The site on this Bacillota protein tyrosine/serine phosphatase posed a mixed chemical problem: greasy helical side chains, which favor being covered, lay among lysines, arginines and glutamates, which need either water or a polar partner. The binder facing it was a nanobody. Nothing here was measured, and every structure and binding outcome is a computational prediction.

Target sequence: MGKIYLEGADNTRDLGGLKTTEGAVIKDKQLIRSNRLSRITQKDKILLETEYHLQKILDLRTPMEVEQEPDLEVAGAVYENIPFFMESMVGVSREQETRKQMLHMEEFPEMSDIYKMMIKEEFCRKQISQAVREIMNTKNGAVLWHCTEGKDRCGLLSATILFLLDVSEDDVMEDYLKTNKAAITRVEKLKKKLHLAGLHREKIEKIEGYFVAKEEFLNAALKTMKEEYGSINQFMIKGLNISMQQKEDFKQKVLE

Starting nanobody: QVKLEESGGGLVQAGGSLRLSCAASGSLSYFISAGWFRQAPGKEREFVADILFIGGFAYYADSVKGRFTIYRDNYKNTVYLQMNSLKPEDTAVYYCNAQDSDTGDSYWGQGTQVTVSS

Computed backbone of the complex, before any changes:
Amino acid sequence: MGKIYLEGADNTRDLGGLKTTEGAVIKDKQLIRSNRLSRITQKDKILLETEYHLQKILDLRTPMEVEQEPDLEVAGAVYENIPFFMESMVGVSREQETRKQMLHMEEFPEMSDIYKMMIKEEFCRKQISQAVREIMNTKNGAVLWHCTEGKDRCGLLSATILFLLDVSEDDVMEDYLKTNKAAITRVEKLKKKLHLAGLHREKIEKIEGYFVAKEEFLNAALKTMKEEYGSINQFMIKGLNISMQQKEDFKQKVLE
Amino acid sequence: QVKLEESGGGLVQAGGSLRLSCAASGSLSYFISAGWFRQAPGKEREFVADILFIGGFAYYADSVKGRFTIYRDNYKNTVYLQMNSLKPEDTAVYYCNAQDSDTGDSYWGQGTQVTVSS
């Protein structure tokens, strides 16, 4: 329940202890979200192996992100890369990064638009569905999922899992925003540099959105689910192809 | 523990070009950004250019826009500053600066001298 203190990852936490709308509680040491595992120490690996019985690691990062900073191994855990989007879908590729950096886009994509994209695009929904299935099917220990910072892709997957377990929207949002506790000092240092460069407030705020979680970002995904499918529940059934039986089996496994 | 080493400075005539290099002793993925500041004698250190590694967004001080270009090479763990149309006012010690991806703390190089003669 709550923050997991790792030496080499600063945004790792257990979703155990969160309550459903019917009063059930998520079991400890089953469902873990995190930032990347590229810097975990031997002590961290032992903790995840022995205290959490970590069975599976789902890496939601793009192939380029994985290549640049590979995860370290945890004994007994099966690693799987399930990228929620490819670099080309957000305007970044190895070729663009290497050859065309001088011709960079004047503006970043809005973070809210990236959240909308992850719901609207069939590729993204397929990847989310696969990650959810891997989580639902993990037995005999914990499953951990992560992206680079543990904020956006990881946060959306975490929200989806919590909704599948019937956690309220308010509690899901509260969990989503917990990521910000670790980021504030780093982001303020970056903002000072952007101010020194003379960037306008609007652009600074847009860049900030790449480093902090904001309620509007998750709400962009939730609104898109409701608009495209009628409800969050219908998004999970029709958009992610999760049956009511699979949902009930998952609840029986992880709720107490 | 990561070191930044600048190179490529020197003496050049006005209108000329130089390319500065900032080589990191480790992967650029340890940083959220890397860039350049400069300090002329008797003046405060000032921002020149920076590139955010997420998205590859480059940004510049107004005084160098259109003349300087910052870019990176992830394979060489190096950030470059291409300086064109150099002016005597660009004379300064140029410092590489990188921000740690986890803490945001700055790492600084030792500096490289750029001198632009009229």

Numbering runs sequentially along each chain, without an antibody scheme. At the start, the nanobody's CDR2 covered hydrophobic target residues, while its Ser33, Asp50, Asn97 and Gln99 surrounded target Lys193. Its CDR3 aspartates paired with target Arg36, Arg39 and Lys189.

Round 1 tried S33Q and I54S, which according to the model decreased binding sharply. Binder Ser33 had hydrogen-bonded to target Lys193, and binder Ile54 had rested against target Tyr210 and Phe211. The variant could not be placed reliably, so crowding the lysine and uncovering the aromatic rings were only plausible explanations.

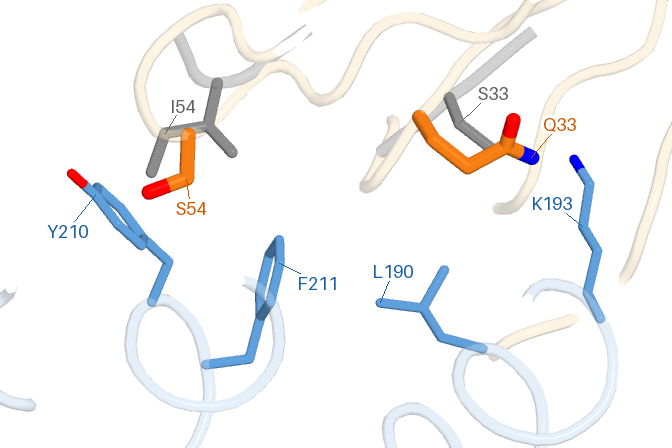
I54S and S33Q, with old side chains gray, new ones orange, and target Leu190, Lys193, Tyr210 and Phe211 blue. Here and below, any dashes link polar atoms that lie close in one sampled model; only those that persist from model to model count as bonds in the text.

In round 2, Y30N and F57M gave a predicted interface about as good as the starting one. Binder residue 30 lost its contact with target Arg39. Binder Met57 kept the phenylalanine's contacts with target Phe108 and Ile207 and traded Leu199 for Met105 and Tyr210, while the pose shifted. A flexible hydrophobic chain seemed an adequate substitute, but neither mutation was kept.

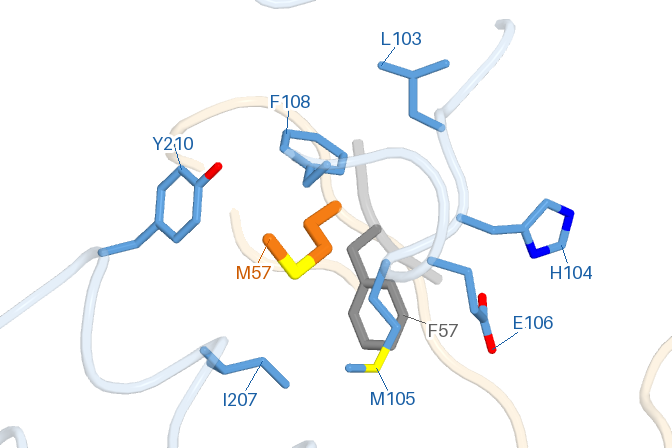
F57M beside target Met105, Phe108, Ile207 and Tyr210.

The round 3 binder, bearing I32Y and F57N, was predicted to fall far short of the start, and no dependable complex emerged. Binder Ile32 had fitted against target Arg186, Leu190 and Phe211, where tyrosine may have been too bulky. Asparagine at binder position 57 would also offer much less surface to target Phe108, Leu199 and Ile207.

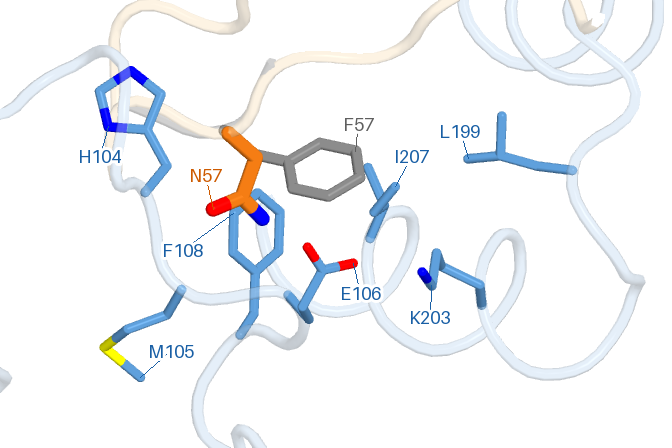
F57N, laid onto the earlier pose, near target Phe108, Leu199 and Ile207.

As for Y59R, D100E and D105S in round 4, modelled binding was far looser, with no trustworthy pose. Binder Tyr59 had covered target Leu194, Ala197 and Leu199, an unlikely home for a charge. Serine could not preserve binder Asp105's salt bridge to target Lys189, whereas binder Asp100 had only grazed target Arg39. The three effects could not be separated.

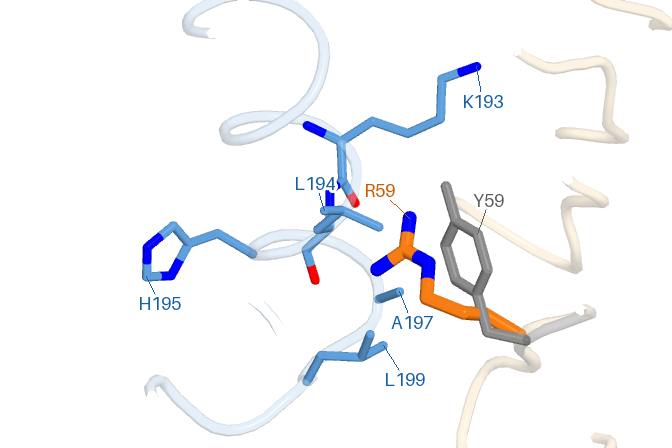
Y59R, laid onto the earlier pose, near target Leu194, Ala197 and Leu199.

With I32G, L52E and G56A in place in round 5, predicted binding fell steeply and the binder's placement became uncertain. Glycine removed binder Ile32's packing surface, and glutamate put a charge where binder Leu52 had met target Ile207. Either could have been costly on a greasy patch. Binder Gly56 had made no consistent contact.

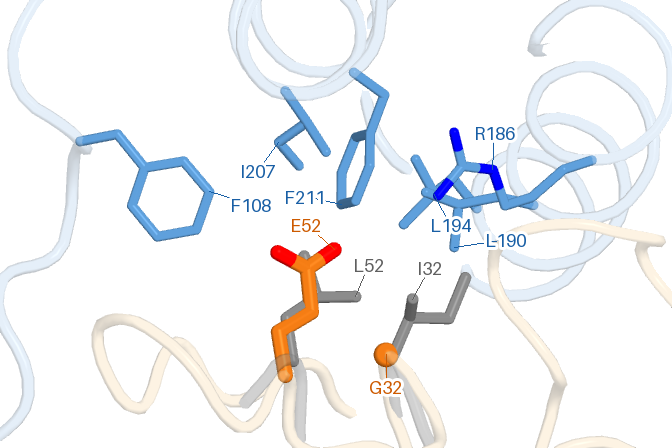
L52E and I32G, laid onto the earlier pose, near target Leu190, Ile207 and Phe211.

Following S27G and F53R in round 6, the modelled complex was about equally stable, and both were set aside. Binder residue 27 lost a faint contact with target Gln68. Binder Phe53 had lacked a steady partner, whereas Arg53 formed salt bridges with target Glu69 and Glu149. It also approached target Arg36, so repulsion and the cost of shedding water may have cancelled the gain.

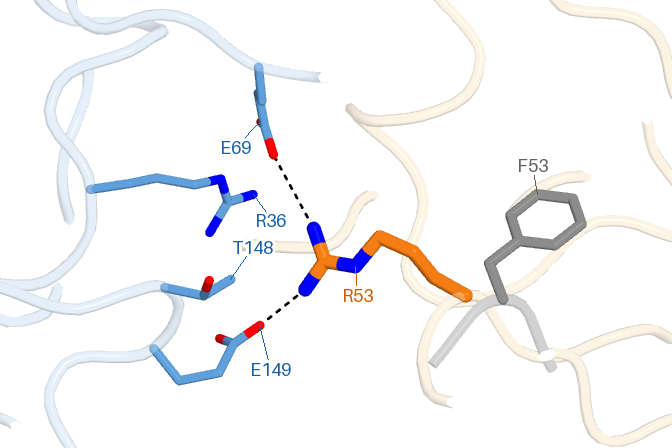
F53R among target Arg36, Glu69 and Glu149.

Round 7 combined S33A, D50N and D102V, and the model indicated much weaker binding without settling on an arrangement. The mutations removed a hydroxyl and a negative charge that had engaged target Lys193, along with the carboxylate bridging target Arg36 and Arg39. Those basic residues were probably left poorly compensated.

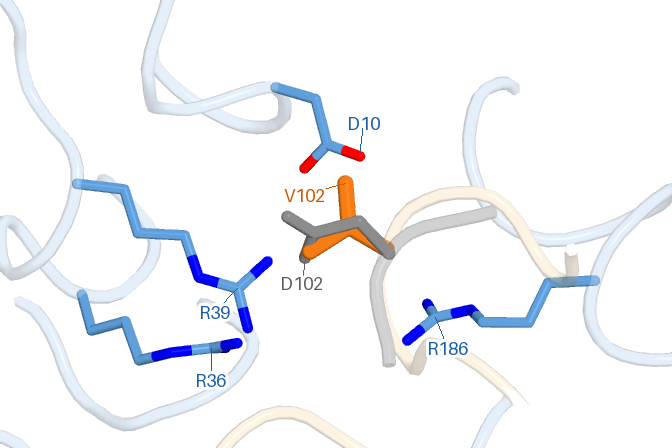
D102V, laid onto the earlier pose, near target Asp10, Arg36 and Arg39.

For L52H, F57Y and G104F in round 8, the predicted interface was far worse and its geometry unreliable. Histidine brought a polar ring to where binder Leu52 had touched target Ile207, and tyrosine added a hydroxyl to binder Phe57. Phenylalanine added bulk where binder Gly104 had brushed target Arg186 and Lys189. No single cause could be identified.

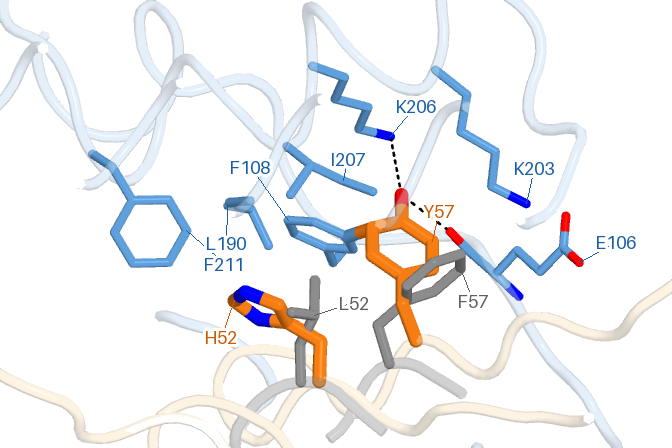
F57Y and L52H near target Phe108, Leu190, Ile207 and Phe211.

The binder bearing S29T and A58L in round 9 underperformed the start in the prediction. Binder Thr29 kept the serine's contact with target Glu69 and added backbone hydrogen bonds to target Arg36 and Arg39. Binder Leu58 reached target Gln101, which alanine had not. Although binder Tyr59 lost target Ala197, the contacts mostly looked richer and did not explain the decline.

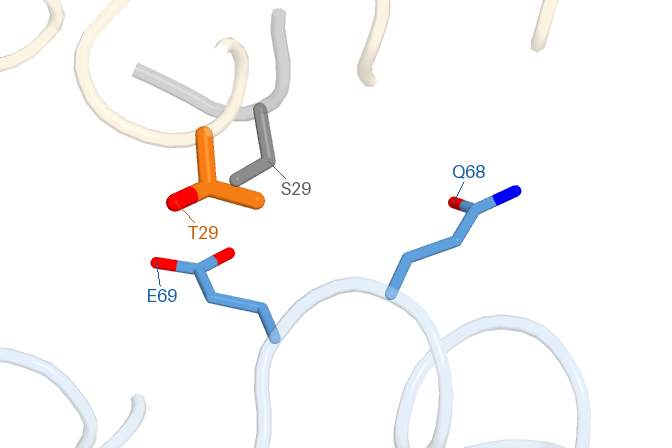
S29T beside target Gln68 and Glu69.

Regarding S33M and G55D in round 10, the computed grip was far looser, with no convincing pose. Methionine could not reproduce binder Ser33's hydrogen bond to target Lys193 and needed more room. Binder Gly55 had no stable contact, but aspartate there may have placed charge too near the hydrophobic patch. The start remained the best design so far.

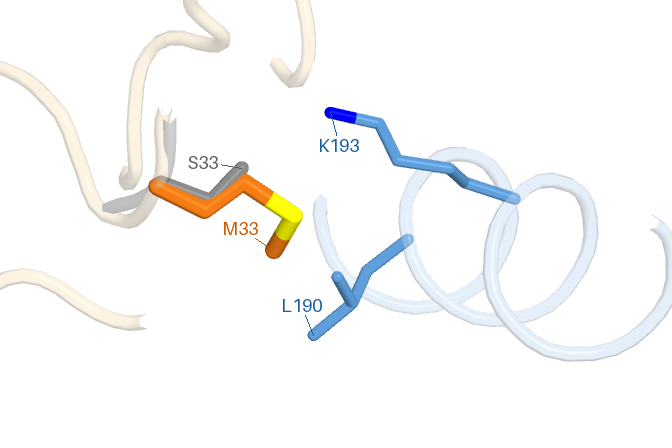
S33M, laid onto the earlier pose, beside target Leu190 and Lys193.

With L52I, F57Y and Q99I in round 11, predicted binding rose, and all three were carried forward. Binder Ile52 touched target Leu190 and Phe211 as well as Ile207. Binder Tyr57 retained the phenylalanine's partners and added target Glu106 and Lys203. Binder Ile99 gave up a hydrogen bond to target Lys193 but lay against Lys189, Leu190 and Lys193, a reminder that lysine has a greasy stem.

Broader packing apparently outweighed both that lost bond and the loss of binder Asp105's salt bridge to target Lys189. F57Y had also appeared in round 8, which suggested that its companions were the trouble there.

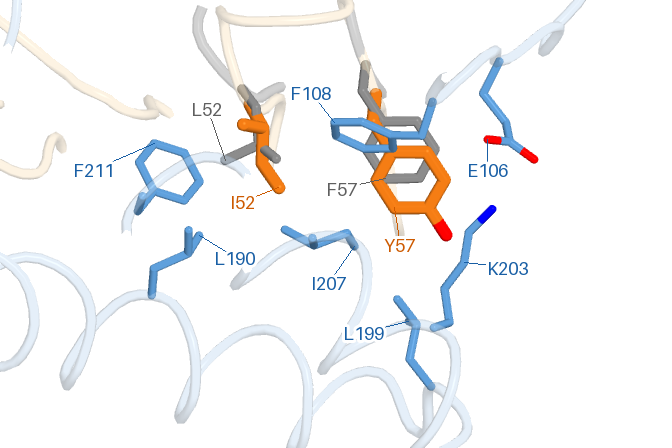
F57Y and L52I among target Glu106, Phe108, Leu190, Lys203, Ile207 and Phe211.

Following I52F, D100S and D105S in round 12, the complex was predicted to be far less stable than that of the best design so far, and its structure was uncertain. Phenylalanine may have overfilled binder Ile52's space among target Leu190, Ile207 and Phe211. Binder Asp100 had by then formed a salt bridge with target Arg39, which serine could not keep, while binder Asp105 had hardly reached target Lys189.

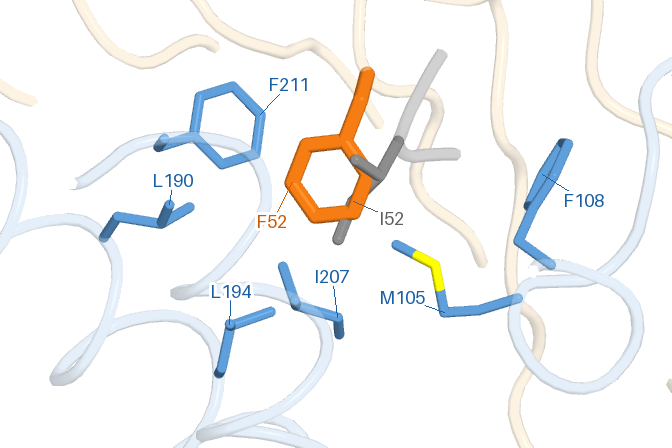
I52F among target Leu190, Leu194, Ile207 and Phe211.

Round 13 introduced Y30L, D50N and D100S, which greatly decreased modelled binding and left no credible pose. Binder Tyr30 had met target Arg39 through packing and a backbone hydrogen bond. The two aspartates had formed salt bridges with target Lys193 and Arg39, respectively. As in round 7, neutralizing acids opposite basic residues was a likely but unisolated cause.

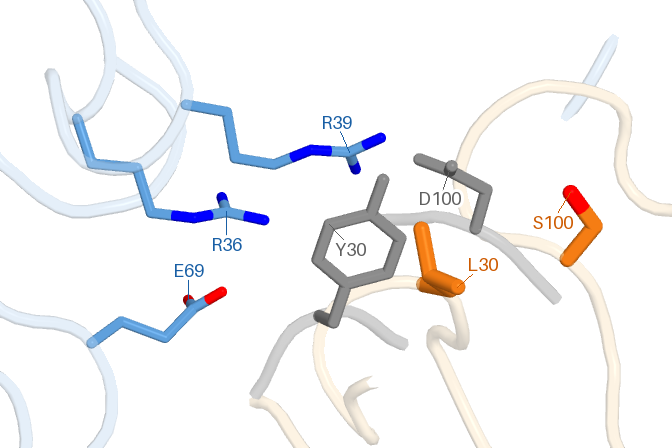
Y30L and D100S near target Arg36, Arg39 and Glu69.

For I32Q, G55N and M106-producing S106M in round 14, the predicted interface beat that of the best design so far, and all three were kept. Binder Gln32 preserved the isoleucine's packing against target Leu190 and Phe211 and hydrogen-bonded to the backbone of target Arg186, using both its carbon chain and its amide. Binder Asn55 reached target Phe108 and Tyr210 from a previously idle position. Binder Met106 lay against target Lys189, which serine had only skimmed, and binder Asp105 regained its salt bridge there. Together these seemed to outweigh contacts lost elsewhere.

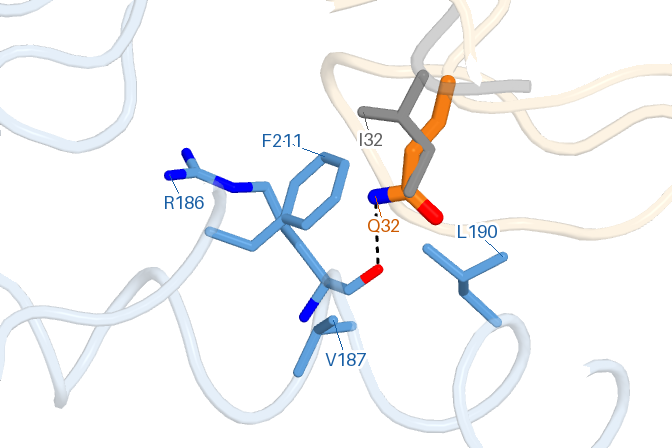
I32Q beside target Arg186, Val187, Leu190 and Phe211.

The binder bearing Y30D and S101R in round 15 was predicted to outperform the best design so far, and both were kept. Binder residue 101 exchanged a hydrogen bond to target Arg36 for a salt bridge with target Glu69. Yet Arg101 sat near the like-charged target Arg36, and binder Asp30 near target Glu69, against which the tyrosine had rested. These local contacts did not clearly explain the gain, though new packing of binder Tyr71 against target Thr98 and Met102 may have helped.

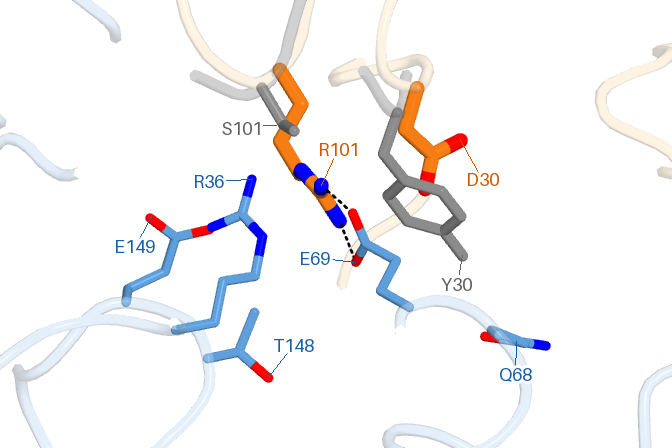
S101R and Y30D near target Arg36, Glu69 and Glu149.

That design was the best overall and was predicted to be far better than the start. It carried Y30D, I32Q, L52I, G55N, F57Y, Q99I, S101R and S106M.

Final sequence: QVKLEESGGGLVQAGGSLRLSCAASGSLSDFQSAGWFRQAPGKEREFVADIIFINGYAYYADSVKGRFTIYRDNYKNTVYLQMNSLKPEDTAVYYCNAIDRDTGDMYWGQGTQVTVSS

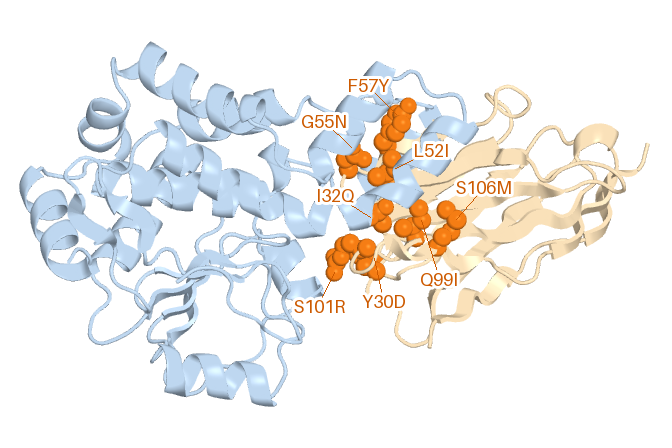
The whole final complex, with the target pale blue, the binder pale orange and the changed side chains as orange spheres.

The predictions favored a binder that met the charged tip of target Lys193 with Ser33, Asp50 and Asn97, and covered nearby lysine stems with Ile99 and Met106. Over the target's hydrophobic patch, they favored branched aliphatic side chains at binder positions 52 and 54, aromatic ones at 57 and 59 (with methionine tolerated at 57), and neutral amides able to pack at 32 and 55. Binder Asp102 and Asp105 answered target Arg36 and Lys189, while binder Arg101 and Arg72 answered target Glu69 and Glu97.

They disfavored combinations that replaced binder Ser33, neutralized its salt-bridging aspartates, put a ring or charge at 52, or swapped the hydrophobic cover at 54, 57 or 59 for small polar or charged residues. Because mutations always came in groups, each positional preference remained an inference, and extra contacts alone did not guarantee better predicted binding.